The target was YbeY, an endoribonuclease from a Planctomycetota bacterium, and the binder was a 112-residue nanobody.

Target sequence: MAVQFSNTQDAVPIDEALLRHAAQSTLDAEGAGELEVSITITDDARIHELNRRWLQHDEPTDVISFPLRTPDDPDPLLGEVVCSAERAREEALRRGLRPMEELARYVVHGCLHLLGWDDREPAEREAMHARQEEILARVLATGR

Starting nanobody: EVQLVESGGGLVQAGGSLRLSCVASGITISDYALAWYRQPPGNERDWVATIGLFKTFYADSVKGRFTVSRDNAKNTLYLQMNSLEPEDTATYYCWDYDRGIWGQGTLVTVSS

The predicted pose of the binder on its target:
């Protein structure tokens, strides 16, 4: 299955193999391993602009998901996930985690959203978080 | 009102080329994810290509032969179709992911 990957920032060193593995593992775990997804790693300024323009949210954001499925026809395309590398590094430092672990978490989170998971209500947020951490633990165990 | 209008279809010999256009009104085309789909005669609509916000995607059957692009000055999405085969015969539609709107379609017929 195809994970398209792009890194458009140079402030944070990126482990592309880990992030591709995070995306593919999420799709596989959710029975969607045949679908195509794009992962783009960018800076905080760029993701903030996207959040303001497309989602009309005033909240800080770490990851945005753009669905690319049509209602009438199954196709192999799931969507695009955009993650802030700077935001991941800052959050990782605050929590005592590795930056790539936090960035992989953003990738898993974004893919789960494209797959229909929602975190707006407390119960749904708790369920999504649990699934996210389960997948991430497996990714980190195999991708180190 | 947002509208998508396809054009550029027609009759072409196998091995030939065509360029389809999808002109948008009521939106700025550079700001949206858009796609080309096609419906062969008597068949279901098939995905062809998508120009996303960051990446461009192609169905396996058209990779290397078709190219999607946009021209912001003309508010137009293009599909360049090369090395056309009879199996490419279909009505081609553009699609706006954000608004969920189809164009009206343009017919491409590839003769052997």

The site on the target spanned strand residues (Q4, E36, S38, T40, F66, P67, E80, V82), a helical patch (R46, L50, R53) and loops (W54, L68 to P71, D73, D75 to L77). Numbering runs sequentially along each chain, without an antibody numbering scheme.

All structures and binding outcomes here were computed, and none was tested by experiment. Each variant was built on the current lead, the best design up to that point, and compared with it.

## Variant 1: L53→I and Y97→W

The variant with L53→I in CDR2 and Y97→W in CDR3 was predicted to be a far weaker binder than the starting design. Binder L53 had rested against target F66 and made a backbone hydrogen bond to E80, while binder Y97 lay against target L68 and R69. The variant could not be placed reliably on the target. Isoleucine branches close to the backbone and tryptophan is bulkier than tyrosine, so either might have fitted poorly.

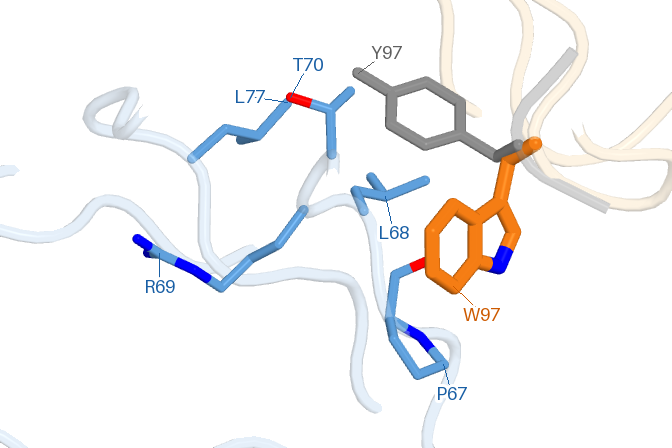
Y97→W near target P67, L68, R69, T70 and L77, with the variant overlaid on the earlier pose, the old side chain gray, the new one orange and target residues blue. Here and below, any dashes link polar atoms that lie close in one sampled model; the text goes by what most predictions agree on, which may be fewer bonds.

## Variant 2: L53→Q

L53→Q alone did essentially nothing to predicted binding. Glutamine kept both the contact with target F66 and the backbone hydrogen bond to E80, suggesting that a polar side chain could serve here if it had enough reach. Elsewhere, binder Y32 gained a hydrogen bond to the backbone of target P67, while binder D31 and Y97 lost packing against target R53 and R69, respectively.

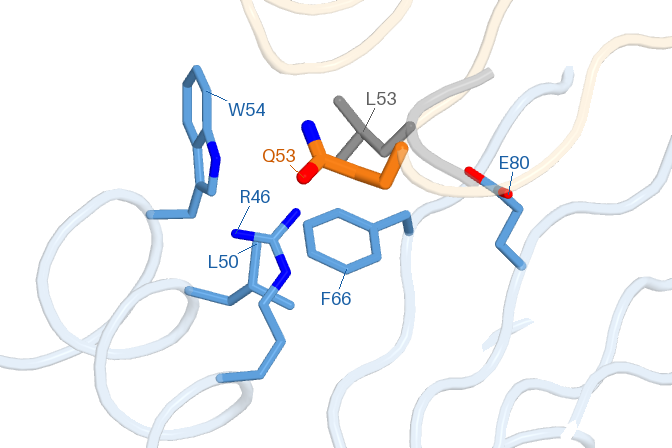
L53→Q with target R46, L50, W54, F66 and E80.

## Variant 3: F57→Y and Y97→R

Combining F57→Y in CDR2 with Y97→R gave a likely poorer binder than the current lead. Binder F57 had covered target Q4, E36, S38, L68, L77 and E80. Tyrosine added hydrogen bonds to S38 and E80 but gave up E36 and L68. Arginine at binder position 97 traded target R69 for P67, hydrogen bonding to its backbone, and binder D31 lost its salt bridge to target R53. The new hydrogen bonds apparently did not make up for these losses, though neither substitution could be singled out.

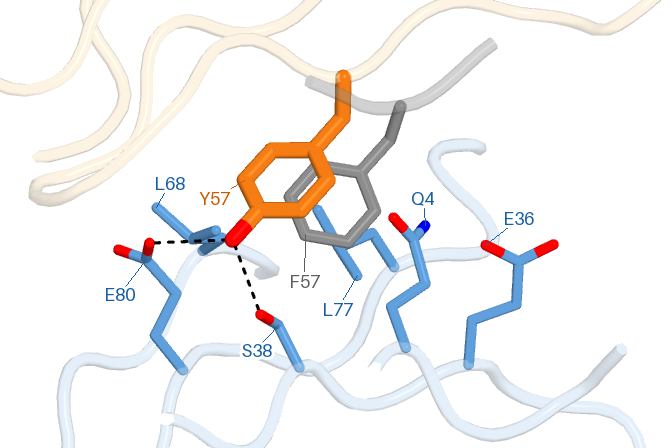
F57→Y with target Q4, E36, S38, L68, L77 and E80.

## Variant 4: T56→S and D98→E

With T56→S in CDR2 and D98→E in CDR3, the nanobody was expected to outbind the current lead. Binder T56 had only grazed target Q4, whereas S56 formed a backbone hydrogen bond to it. Binder D98 had lacked a stable partner, but the longer E98 reached target W54. Binder Y32 also hydrogen bonded to the backbone of target P67, although that had happened in variant 2 without benefit. Either substitution might have contributed, and both were carried forward.

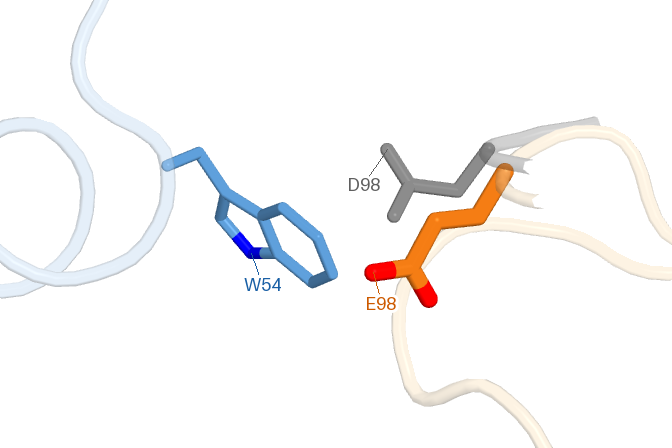
D98→E beside target W54.

## Variant 5: Y32→R

The predicted effect of Y32→R in CDR1 was detrimental. The tyrosine had nestled against target W54 and F66 and hydrogen bonded to the backbone of P67. Arginine lost these interactions and brought a positive charge close to target R53. Binder E98 gained a salt bridge to R53, but this probably could not offset the lost aromatic packing and added repulsion.

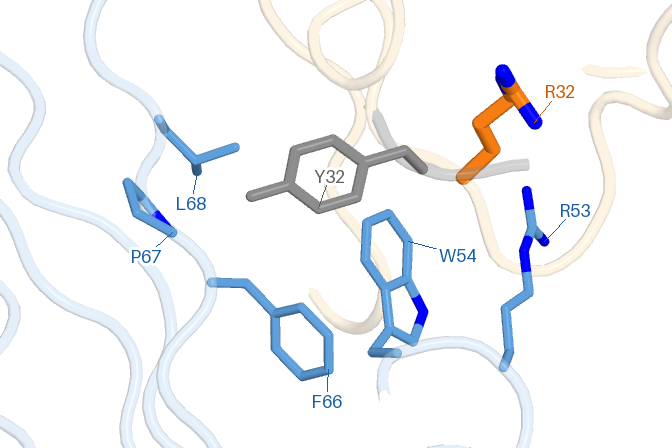
Y32→R with target R53, W54, F66, P67 and L68.

## Variant 6: Y32→I and F57→N

The Y32→I, F57→N variant was predicted to be a much weaker binder than the current lead. No dependable model of the complex emerged. The substitutions removed the ring beside target W54 and F66 along with the ring spanning target Q4, L68 and L77. Smaller side chains plausibly left both surfaces poorly covered, but their separate costs remained unknown.

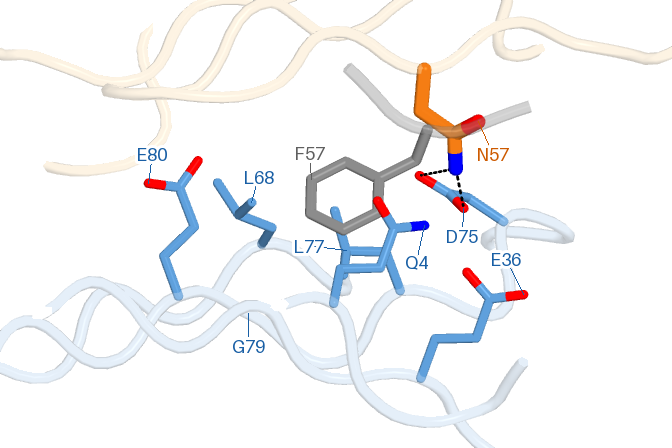
F57→N with target Q4, E36, L68, D75, L77, G79 and E80.

## Variant 7: L53→D and E98→Y

L53→D together with E98→Y sharply reduced predicted binding. Binder L53 had touched target F66 and binder E98 had touched target W54, but the variant's position on the target was too uncertain to assign contacts. A short, charged aspartate would seem ill suited to a spot beside aromatic F66 and acidic E80. The bulky tyrosine could also have been responsible.

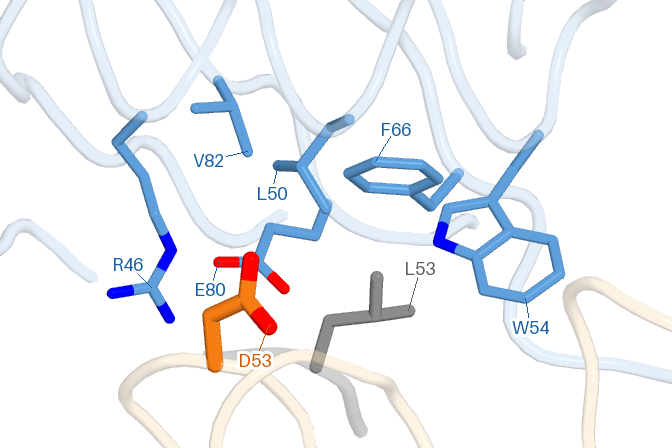
L53→D with target R46, L50, W54, F66, E80 and V82.

## Variant 8: K55→A and Y58→F

K55→A with Y58→F, both in CDR2, gave a likely better binder than the current lead. Binder K55 had lain along target Q4 and S38. Alanine gave up that packing but kept the backbone hydrogen bond to target E80, suggesting that the lysine side chain was dispensable. Neither tyrosine nor phenylalanine at binder position 58 engaged the target consistently. The contacts did not explain the improvement, and both substitutions joined the lead.

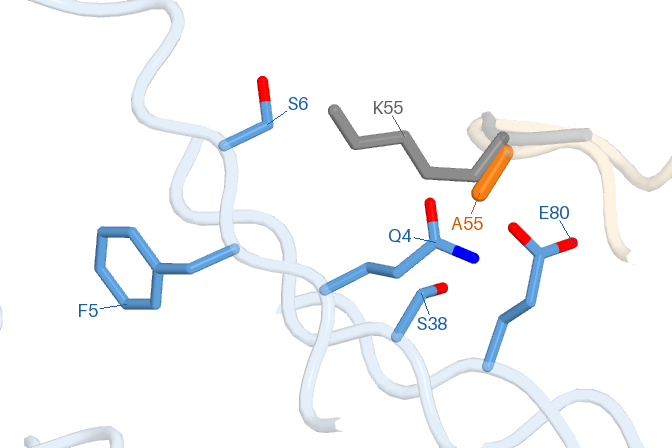
K55→A with target Q4, F5, S6, S38 and E80.

## Variant 9: D31→S

With D31→S in CDR1, the nanobody was expected to bind more strongly than the current lead. This removed the salt bridge to target R53, and the serine itself merely brushed target W54. Its neighbors gained, however: binder S30 hydrogen bonded to R53, Y32 settled against target P67, and L53 reached W54. Some contacts of binder F57, Y97 and E98 lapsed. An exposed salt bridge can be worth little, and giving up this one may have let the loops seat better. D31→S was carried forward.

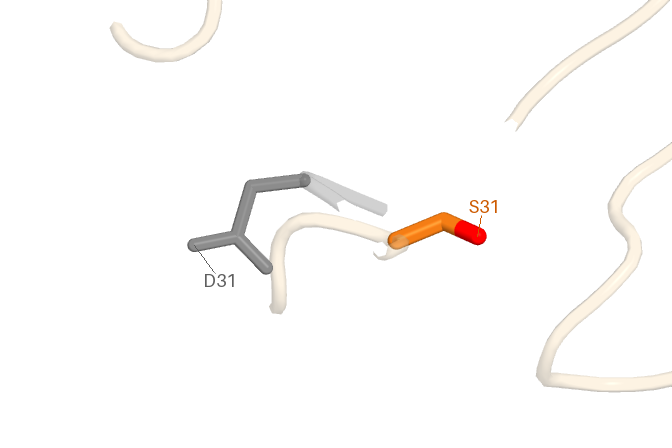
D31→S with the old binder overlaid on the new pose and no target residue close enough to be drawn.

## Variant 10: F57→Y

The predicted effect of F57→Y on its own was neutral. Tyrosine kept the ring's contacts with target Q4, E36, S38, L68 and L77 and added a hydrogen bond to E80. Meanwhile, the hydrogen bonds from binder S30 to target R53 and from binder S56 to target Q4 disappeared, perhaps cancelling the gain. In hindsight this cast suspicion on Y97→R in variant 3, although the lead had since changed.

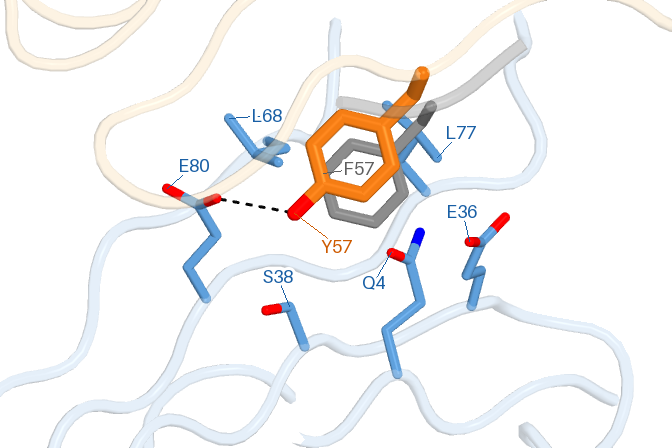
F57→Y with target Q4, E36, S38, L68, L77 and E80.

## Variant 11: L53→M

The L53→M variant was no different from the current lead in predicted binding. Methionine reproduced leucine's contacts with target W54 and F66 and its backbone hydrogen bond to E80. Binder E98 regained packing against W54, while binder F54 lost packing against E80. As with glutamine, a flexible side chain of roughly leucine's size seemed sufficient.

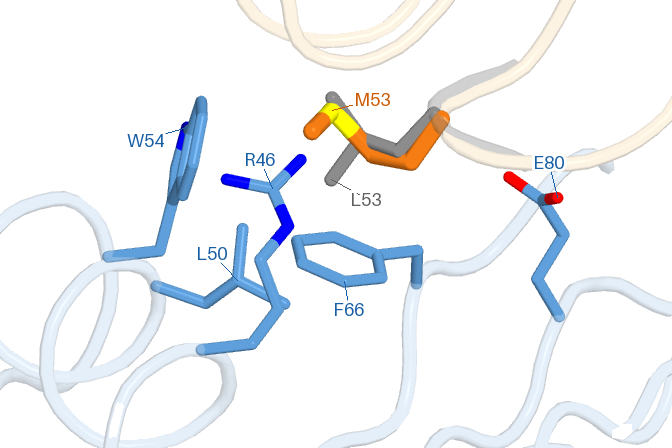
L53→M with target R46, L50, W54, F66 and E80.

## Variant 12: A33→M and G52→Y

A33→M in CDR1 with G52→Y in CDR2 greatly reduced predicted binding. Binder A33 and G52 had made only glancing contact with target L68 and E80, respectively, and the variant yielded no trustworthy binding arrangement. Light contact does not necessarily mean spare room, and one or both larger side chains may have crowded the interface.

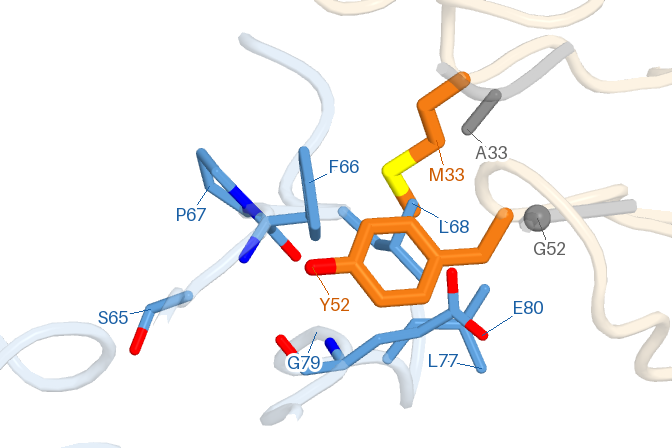
G52→Y and A33→M near target S65, F66, P67, L68, L77, G79 and E80, with the variant overlaid on the earlier pose.

## Variant 13: S30→Q and L53→S

S30→Q in CDR1 with L53→S gave a likely poorer binder than the current lead. Glutamine lost the hydrogen bond from binder position 30 to target R53 and only skimmed R53 and W54. Serine at binder position 53 kept the backbone hydrogen bond to target E80 but no longer reached target W54 or F66. This fitted a need for side-chain length there, though either loss could have mattered.

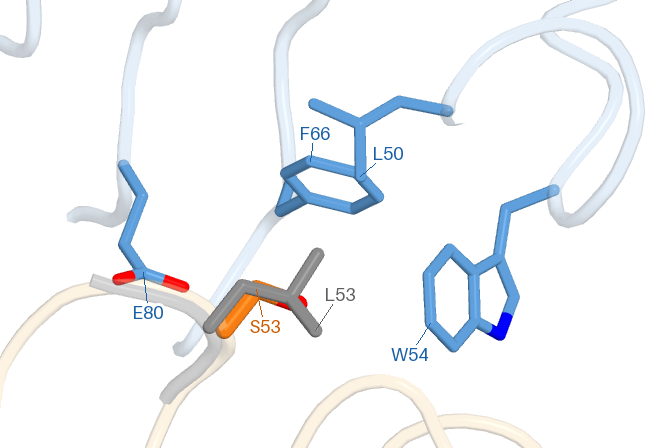
L53→S with target L50, W54, F66 and E80.

## Variant 14: G52→L and S56→V

With G52→L and S56→V, the nanobody was expected to track the current lead closely. Leucine made fuller contact with target E80 than glycine had, so binder position 52 could accept some bulk. Valine preserved the backbone hydrogen bond to target Q4. Binder W95 gained interactions with target R69, while binder Y37 lost its hold on target T70 and binder S30 its bond to target R53. These changes appeared to balance.

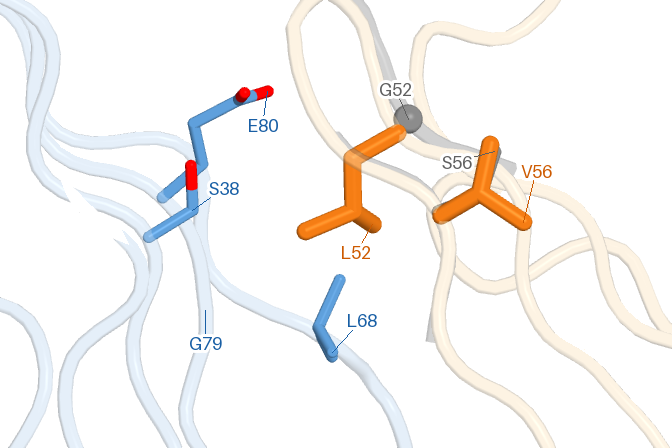
G52→L and S56→V with target S38, L68, G79 and E80.

## Variant 15: A33→P and S56→R

The predicted effect of A33→P with S56→R was unfavorable. Proline made closer contact than alanine, meeting target W54 and L68, and arginine kept the backbone hydrogen bond to target Q4. However, binder Y32 lost its contact with target F66 and its hydrogen bond to P67, and binder S30 lost its bond to target R53. Proline's rigid backbone may have displaced these CDR1 neighbors, though a cost from arginine could not be excluded.

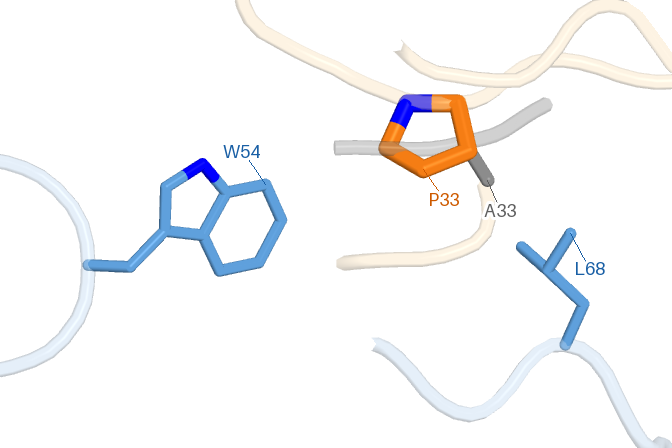
A33→P with target W54 and L68.

## What the predictions favored

The best design was variant 9, carrying D31→S, K55→A, T56→S, Y58→F and D98→E. It had a confidently modelled interface and was predicted to bind far better than the starting nanobody.

Final nanobody: EVQLVESGGGLVQAGGSLRLSCVASGITISSYALAWYRQPPGNERDWVATIGLFASFFADSVKGRFTVSRDNAKNTLYLQMNSLEPEDTATYYCWDYERGIWGQGTLVTVSS

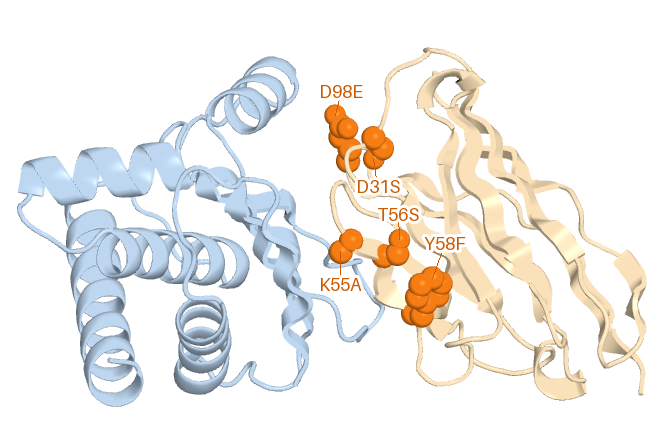
The whole final complex, with the target pale blue, the binder pale orange and side chains that differ from the start shown as orange spheres.

The predictions favored a binder that laid aromatic rings across the site. Binder Y32 covered target W54, F66 and P67, and binder F57, where tyrosine served equally, covered target Q4, E36, S38, L68 and L77. Binder F54, never varied, sat against target T40, L50, E80 and V82. The target loop from L68 to L77 was held by binder Y97, W95 and T50 and by framework residues Y37, W47 and W102. Of these, only Y97 was varied.

CDR2 also used its backbone, with binder positions 53 to 55 hydrogen bonding to target E80 and position 56 to Q4. Alanine sufficed at 55 and serine at 56, while 53 accepted leucine, methionine or glutamine. Near target R53 and W54, the favored design had serines at binder positions 30 and 31 and glutamate at 98.

The clearest thing to avoid was replacing binder Y32 with arginine, close to target R53. Paired substitutions gave less certain warnings against losing the ring at binder position 57, short or β-branched residues at 53, methionine or proline at 33, tyrosine at 52, and replacing Y97. Overall, the predictions favored preserving aromatic packing and backbone hydrogen bonds over adding polar side-chain contacts.